Designing an antibody Fv against a bacterial lipocalin-like protein

Our target is a lipocalin-like domain-containing protein from bacteria. The site we are looking at is a helical stretch and the loop that follows it, bordered by strands and other loops.

Here is the target: MKTILYPLVFLLALTLLSGSSKEKVQKNSLQGVWELVSRYSYDNNTVIDTVQNTDGYRQIKMYNNDKVMWTRFVPKDSVEWFGYGSYHITDSSLVERLEYGSESMMQIIDTMRVFSFKLEIDKESFSQITLDGEGNSMFSENYKRIE

And here is the starting antibody Fv: VH: QVQLTESGPGLVAPSQSLSITCTVSGFSLTDYAVHWVRQPPGKGLEWLVVINYEDKEYYNSALKSRLSISKDNSKSQVFLKMNSLQTDDTAMYYCARAGYLDYWGQGTTLTVSS VL: DIELTQSPATLSVTPGDSVSLSCRASQSVLGFLHWYQQKSHESPRLLIKYASQRASGIPSRFSGSGSGTDFTLSINSVETEDFGMYFCQQGYKYPVTFGGGTKLEIK

A model of the two together, with the target as the first chain:
Amino acid sequence: MKTILYPLVFLLALTLLSGSSKEKVQKNSLQGVWELVSRYSYDNNTVIDTVQNTDGYRQIKMYNNDKVMWTRFVPKDSVEWFGYGSYHITDSSLVERLEYGSESMMQIIDTMRVFSFKLEIDKESFSQITLDGEGNSMFSENYKRIE
Amino acid sequence: QVQLTESGPGLVAPSQSLSITCTVSGFSLTDYAVHWVRQPPGKGLEWLVVINYEDKEYYNSALKSRLSISKDNSKSQVFLKMNSLQTDDTAMYYCARAGYLDYWGQGTTLTVSS
Amino acid sequence: DIELTQSPATLSVTPGDSVSLSCRASQSVLGFLHWYQQKSHESPRLLIKYASQRASGIPSRFSGSGSGTDFTLSINSVETEDFGMYFCQQGYKYPVTFGGGTKLEIK
């Protein structure tokens, strides 16, 4: 749990030091633009590998209202990867229902279109964690906010 | 809990038709494809057919003229029909989910014999 | 149809050995290559999806690698419960196809 003291309270530092601030728990939103910074592989909920990206690799996710889109850029790779669809959040879960994507992504969507993740999120970062049928972590994509 | 269960007739005479049912639970047929795969005794796996959440159907090229697939989303059931059975259609018949076939049924044995 | 060729057909090993199983596709399947284990009288069990991602409950001694046409399943320190059949499967283009299998047996 993070305790956040407001900057305004700090600007009036002498008065804040004499009083107590109400602790707030902020619900964080996926709204905005995020860039992939790391991917982990797990064994029995323990990170066993960090997946390395080639130089120039970028993966961007955008969330606006109830929609999600993402693109993957791999320099000198001719295979395109992108997806578009809807999402919703329940407590600590992210559920994405993809509608369409790149030809490569359509091969996946053709047989399953619902993608569920455990969600860990704060103001500046989030992780989408793929779980197995028993709730153990298998793979994660970890993002940092860029907008 | 994701589960798939096959049910079928067990023993069928040559030239007859096979009808088998895959009953699923723990997921919706409006979100996932279901495949039929068979395995003759002592042999490898042979993919037969898939129906996806948009009701698109794709068939094994060699068996296409004898196969049909359908489903009932409200009953969570997928149906396989195979016509003109021969003895070499004797196999274990499985249904399985998605594209990387993450869940399989236990299978139902079909024996084609006179 | 995309043909998958598995080699070797049979591997005879002692528990504790490390092994690699090969699956070669007749044309690129990108990363849409999956691995299954099948023990006697059981349904196939998904081991690896998308070339390298372990499925639910699969021990870390199993790993997969490859892309395009050349794929490998590796088992570090084979255990007695690992003996059985191993199949690869492509999900890139219809019709879906399986490899012929590799039998892993005790030496």

Every structure and binding outcome you will meet is computed, and none is measured. Numbering runs sequentially along each chain. Binder residues carry VH or VL, and residues without that label belong to the target.

At the outset, the VH loops gather around the target from I109 to V114, while VL meets Q107, I108 and the surrounding surface. Each round alters the best design so far, which we call the baseline, and is judged against it.

Round 1. With VH Y32W, the binder is predicted to hold the target about as tightly as before. The tyrosine in CDR-H1 rests against M112, and the tryptophan does the same. Aromatic rings pair well with methionine, but the larger ring seems to add nothing, so we keep tyrosine.

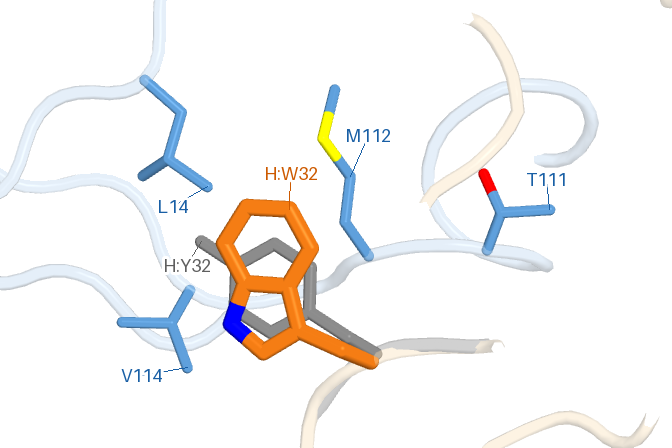
VH Y32W near target T111, M112 and V114, with the old side chain in gray, the new in orange and target residues in blue. In every panel, a dashed line is a polar contact in that particular model; a bond that most other predictions lack is treated as absent in the text.

Round 2. The computed effect of VH G99I on binding is strongly negative. This CDR-H3 glycine hydrogen-bonds to T111 through its backbone, and with isoleucine the binder cannot be placed reliably on the target. Perhaps the close approach leaves no room for a bulky side chain, or the loop needs glycine's flexibility. Glycine stays.

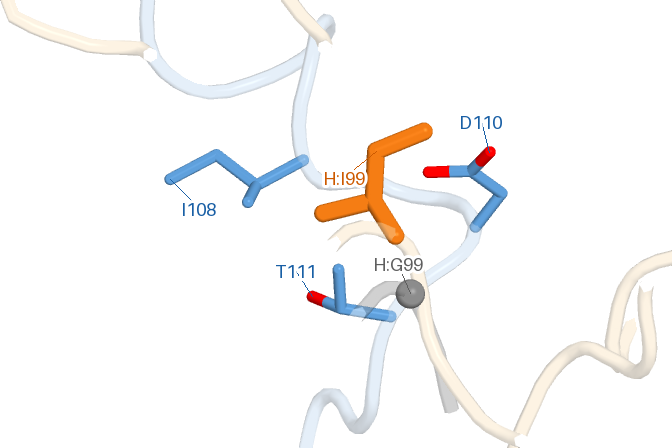
VH G99I beside target I108, D110 and T111.

Round 3. With VH D31I and VL L30G, predicted affinity falls sharply. In the baseline, VH D31 of CDR-H1 forms salt bridges with R97 and R113, bonds backbone to backbone with R113 and touches V114. VL L30, in CDR-L1, leans on V79. The variant has no dependable binding geometry. Losing the charge is a plausible cause, but the leucine goes at the same time. We keep neither change.

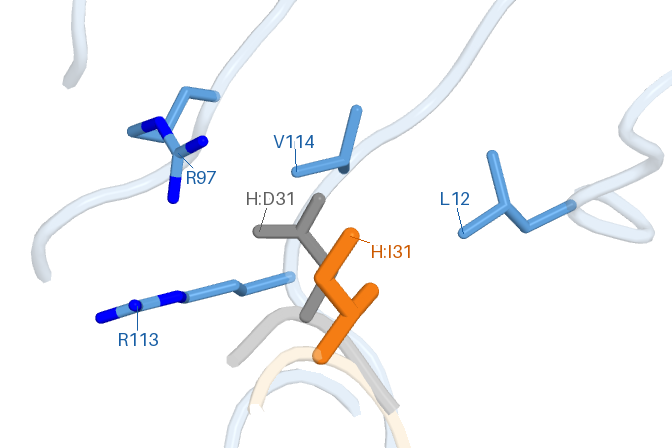
VH D31I with target R97, R113 and V114.

Round 4. Together, VH Y53I and VL L30V leave modelled binding essentially unchanged. The CDR-H2 tyrosine hydrogen-bonds to the I109 backbone and lies against I109, D110 and R113, whereas isoleucine keeps only the R113 contact. VL V30 still reaches V79. The binder shifts, losing the VH T30 hydrogen bond and VH D31 salt bridge to R113, along with the VH N52 bond to the D110 backbone. In exchange, VH E54 pairs with R113 and the VL Y92 backbone bonds to Q107. Gains and losses apparently cancel, and the baseline stands.

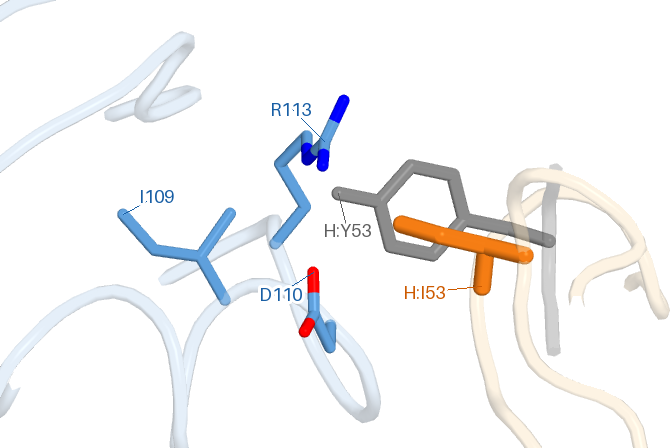
VH Y53I next to target I109, D110 and R113.

Round 5. The VH Y100F substitution is about neutral for predicted affinity. Either ring at this CDR-H3 position sits against M112, which suggests that the hydroxyl contributes little. We stay with tyrosine.

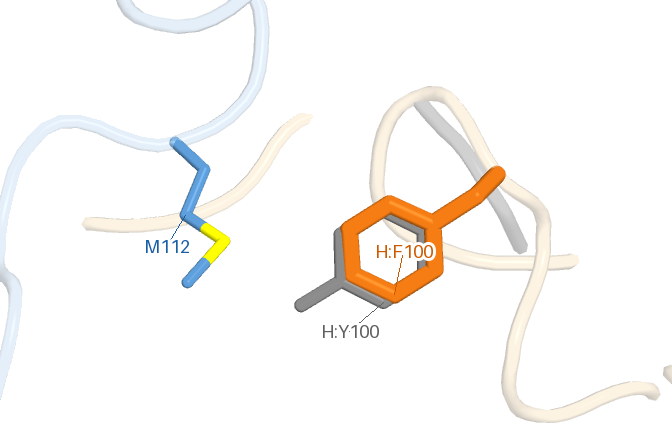
VH Y100F and target M112.

Round 6. We change the binder by VL G91S and VL K93R, and what follows is a predicted enhancement of binding. Both lie in CDR-L3. The serine only grazes Q107, as the glycine does. The lysine has no lasting partner, but arginine forms a salt bridge with E103 in the helical stretch, perhaps because its broad guanidinium group meets the carboxylate more easily. That is the likelier source of the gain, although the changes are not tested separately. Both enter the baseline.

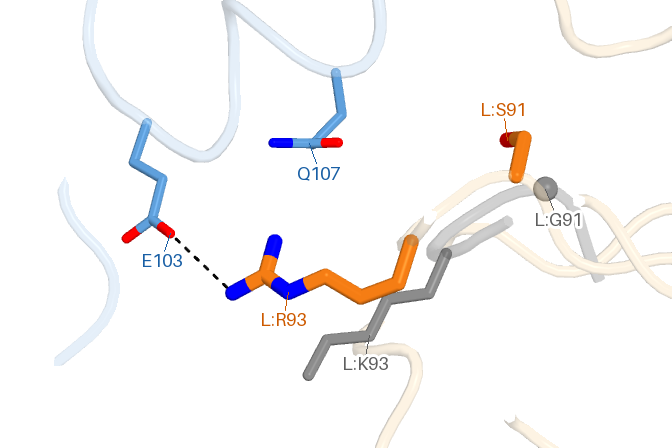
VL K93R and VL G91S with target E103 and Q107.

Round 7. With VH Y100F, now on the updated baseline, the modelled binder appears to bind just about as tightly. Phenylalanine again preserves the contact with M112, so the hydroxyl looks dispensable in both backgrounds. The change is not adopted.

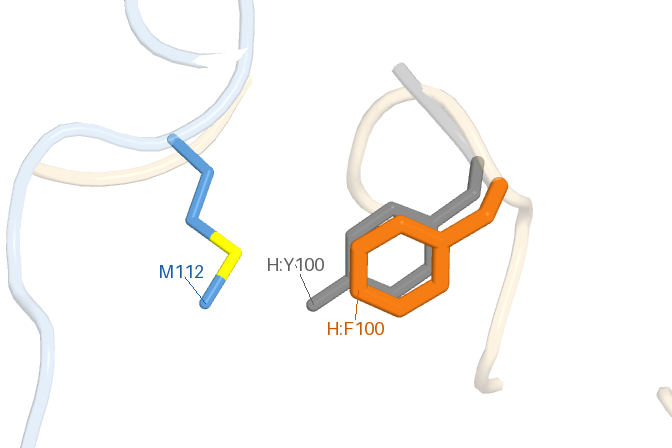
VH Y100F, again beside target M112.

Round 8. The effect of VL S56L on predicted binding is negative. In the current baseline, this CDR-L2 serine touches D132 and hydrogen-bonds to the G133 backbone. Leucine contacts both residues but loses the bond. A greasy side chain seems a poor trade on this polar loop, and we retain serine.

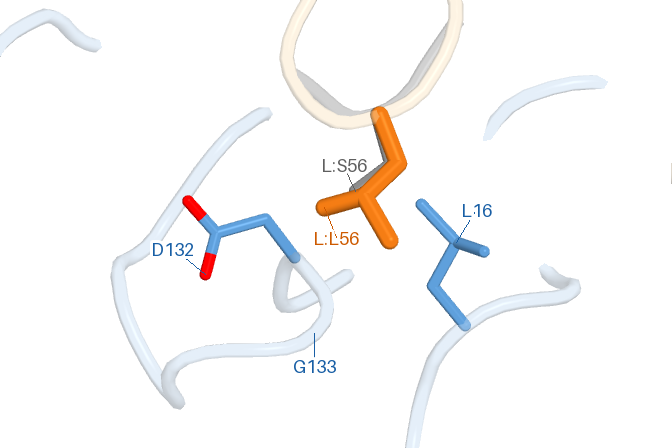
VL S56L near target D132 and G133, with the old binder overlaid on the new pose.

Round 9. With VH A98V, the computed affinity for the target rises. Alanine at this CDR-H3 position only brushes T111 and M112, while valine settles against M112. The extra methyl groups probably fill spare room beside the methionine. Since this change comes alone, we can give it the credit, and it joins the baseline.

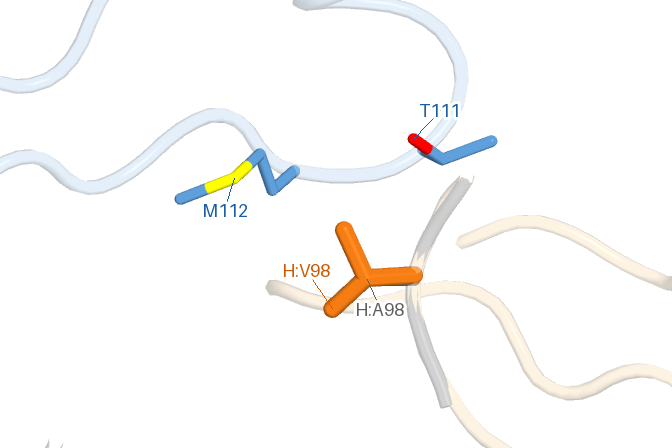
VH A98V near target T111 and M112, with the old binder overlaid on the new pose.

Round 10. Combining VH Y53F with VL R93T weakens predicted binding. Phenylalanine still lies against I109, D110 and R113, but has no hydroxyl to offer the I109 backbone. Threonine gives up the E103 salt bridge and finds no regular partner. Either polar loss could matter, and we discard the pair.

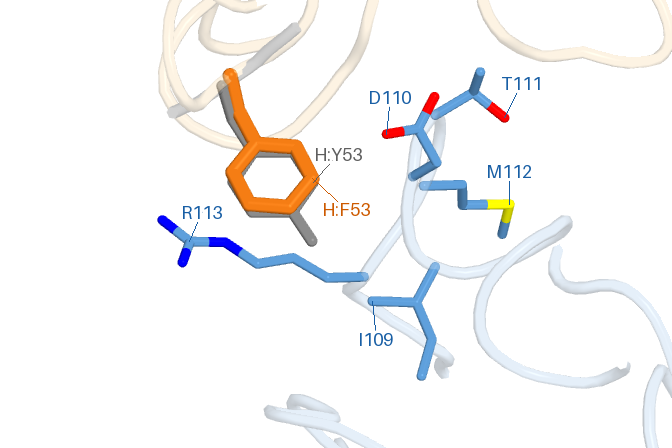
VH Y53F along the target segment from I109 to R113.

Round 11. The VH N52E and VH Y53E substitutions greatly reduce expected affinity. In CDR-H2, the asparagine hydrogen-bonds to both the side chain and backbone of D110, and the tyrosine lies alongside. With the glutamates, no trustworthy pose emerges. Repulsion from the acidic D110 is a reasonable guess, as is the loss of the ring and hydrogen bonds. The baseline holds.

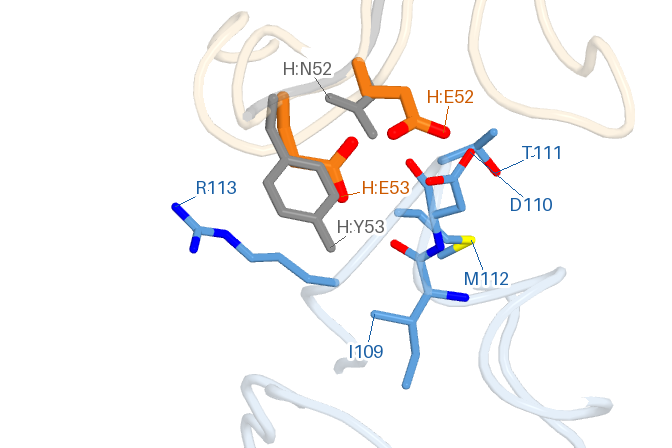
VH N52E and VH Y53E laid onto the earlier pose, near target I109, D110 and R113.

Round 12. We change the binder by VH Y32E and VH G99W, and the prediction is severe impairment. The original residues supply a ring against M112 and a backbone bond to T111, and the variant finds no convincing placement. Bulk at VH position 99 may be explanation enough, given round 2, so we cannot tell what the glutamate costs. Neither is kept.

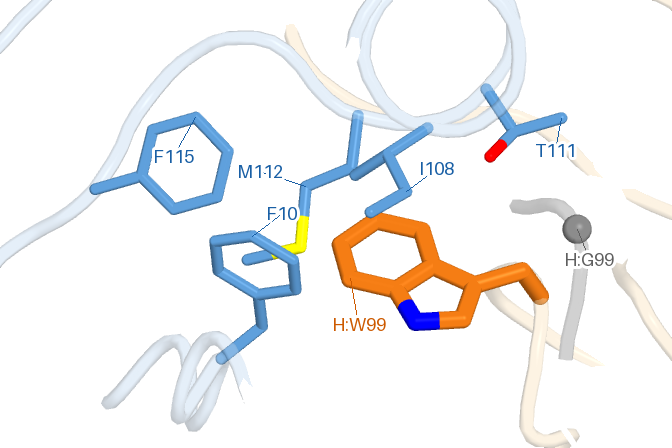
VH G99W among target I108, T111, M112 and F115.

Round 13. With VH Y100N, the binder is predicted to bind far less tightly. Where tyrosine presses on M112, the small, polar asparagine hardly reaches it. Set this beside the phenylalanine rounds, and the ring's broad nonpolar face looks like the part that counts. Tyrosine remains.

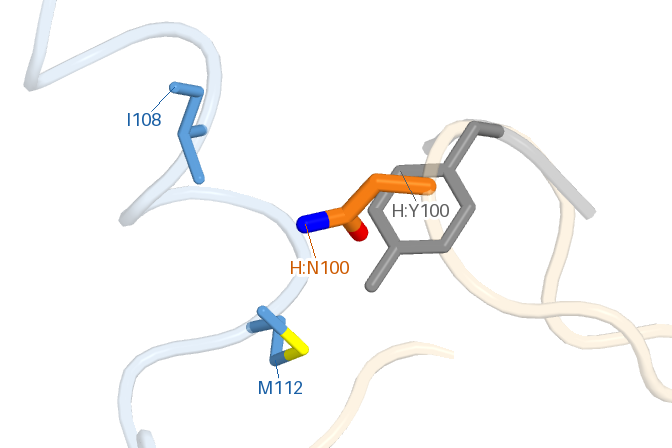
VH Y100N near target I108 and M112, with the old binder overlaid on the new pose.

Round 14. The modelled effect of VH D31A with VL L30W on binding is strongly negative. Alanine cannot reproduce the salt bridges to R97 and R113, and tryptophan is much larger than the leucine beside V79. The resulting complex is too uncertain for us to read contacts. As in round 3, we suspect the lost aspartate without isolating it, and we drop both changes.

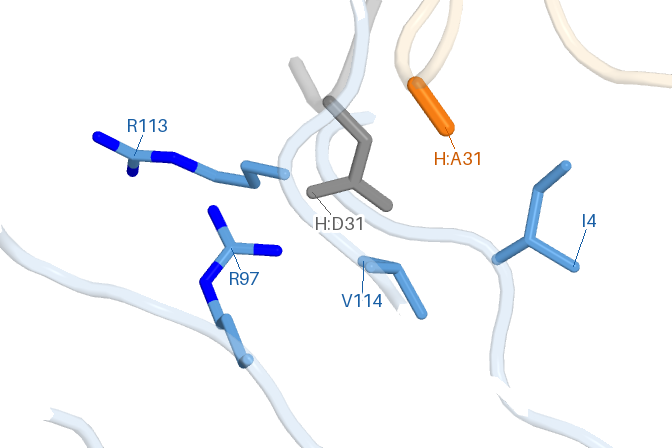
VH D31A with target R97, R113 and V114.

Round 15. With VH N52T and VH G99L, expected affinity falls steeply. The baseline uses these positions to hydrogen-bond to D110 and T111, respectively, while the variant has no well-defined position on the target. This again fits a need for glycine, though threonine may share the blame. We leave the baseline alone.

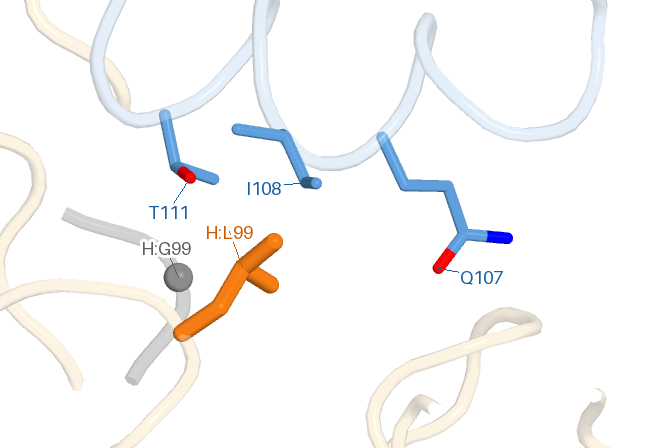
VH G99L beside target Q107, I108 and T111.

Round 16. Pairing VH Y32F with VH Y58R strengthens predicted binding. Phenylalanine keeps the contact with M112. In CDR-H2, VH Y58 only skims D110, and the arginine makes no persistent contact at all. Meanwhile, VH N52 loses its bond to the D110 side chain. These contacts do not explain the gain, and we cannot assign it to either change. Both go forward.

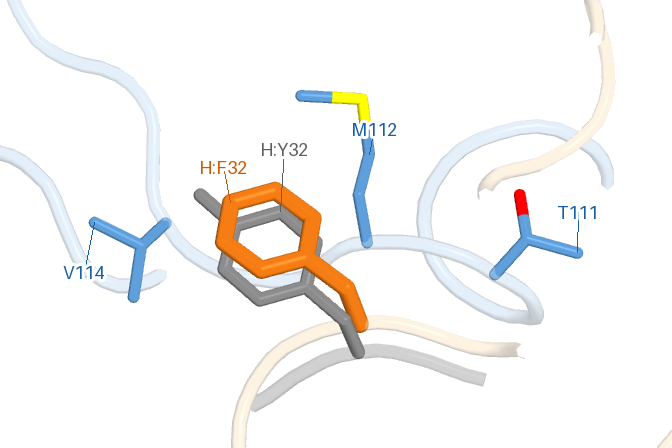
VH Y32F with target T111, M112 and V114.

Round 17. The VL F32A substitution sharply reduces computed affinity. This CDR-L1 ring nestles against W81, Q107 and I108, and alanine holds on to none of them. The binder also shifts, and VL S56 loses its bond to the G133 backbone. The ring probably helps seat VL on this largely nonpolar patch, and it stays.

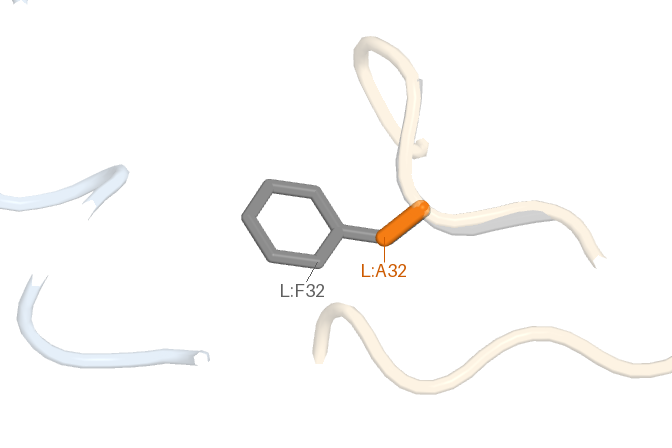
VL F32A, with the old binder overlaid on the new pose.

That leaves the design from round 16 as the best overall. It carries VH Y32F, VH Y58R, VH A98V, VL G91S and VL K93R. It is predicted to bind far better than the starting design, with moderate confidence in the modelled interface.

Here is its sequence: VH: QVQLTESGPGLVAPSQSLSITCTVSGFSLTDFAVHWVRQPPGKGLEWLVVINYEDKERYNSALKSRLSISKDNSKSQVFLKMNSLQTDDTAMYYCARVGYLDYWGQGTTLTVSS VL: DIELTQSPATLSVTPGDSVSLSCRASQSVLGFLHWYQQKSHESPRLLIKYASQRASGIPSRFSGSGSGTDFTLSINSVETEDFGMYFCQQSYRYPVTFGGGTKLEIK

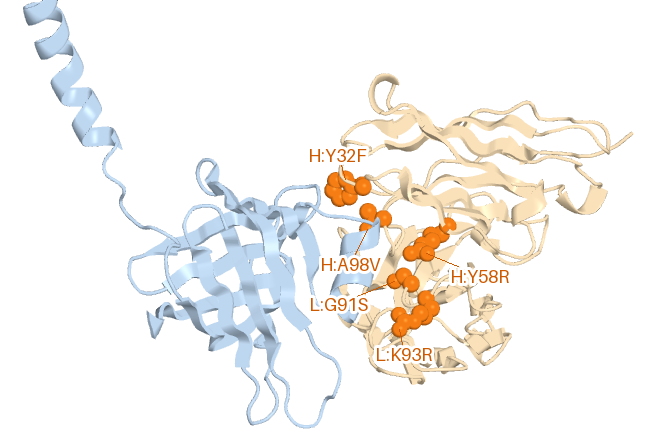
The whole final complex, with the target in pale blue, the binder in pale orange and side chains that differ from the start as orange spheres.

So what does this target want? The predictions favor nonpolar side chains around M112: valine at VH 98 and aromatic rings at VH 32 and VH 100, with or without a hydroxyl. They favor another ring at VL 32, against W81, Q107 and I108, and glycine at VH 99, whose backbone joins that of VH A33 in bonding to T111.

Around that core, they favor matched polar partners. These are serine at VL 56 for the G133 backbone, aspartate at VH 31 for R97 and R113, arginine at VL 93 for E103, and asparagine and tyrosine at VH 52 and VH 53 for the D110 and I109 backbones. Apart from the serine, that evidence comes from paired changes, and one such pair tolerates isoleucine at VH 53.

What the predictions disfavor is bulk at VH 99, a small side chain in place of the ring at VH 100 or VL 32, and leucine at VL 56. With less certainty about the individual causes, they also argue against removing the charge at VH 31 or placing acidic side chains at VH 52 and VH 53, next to D110.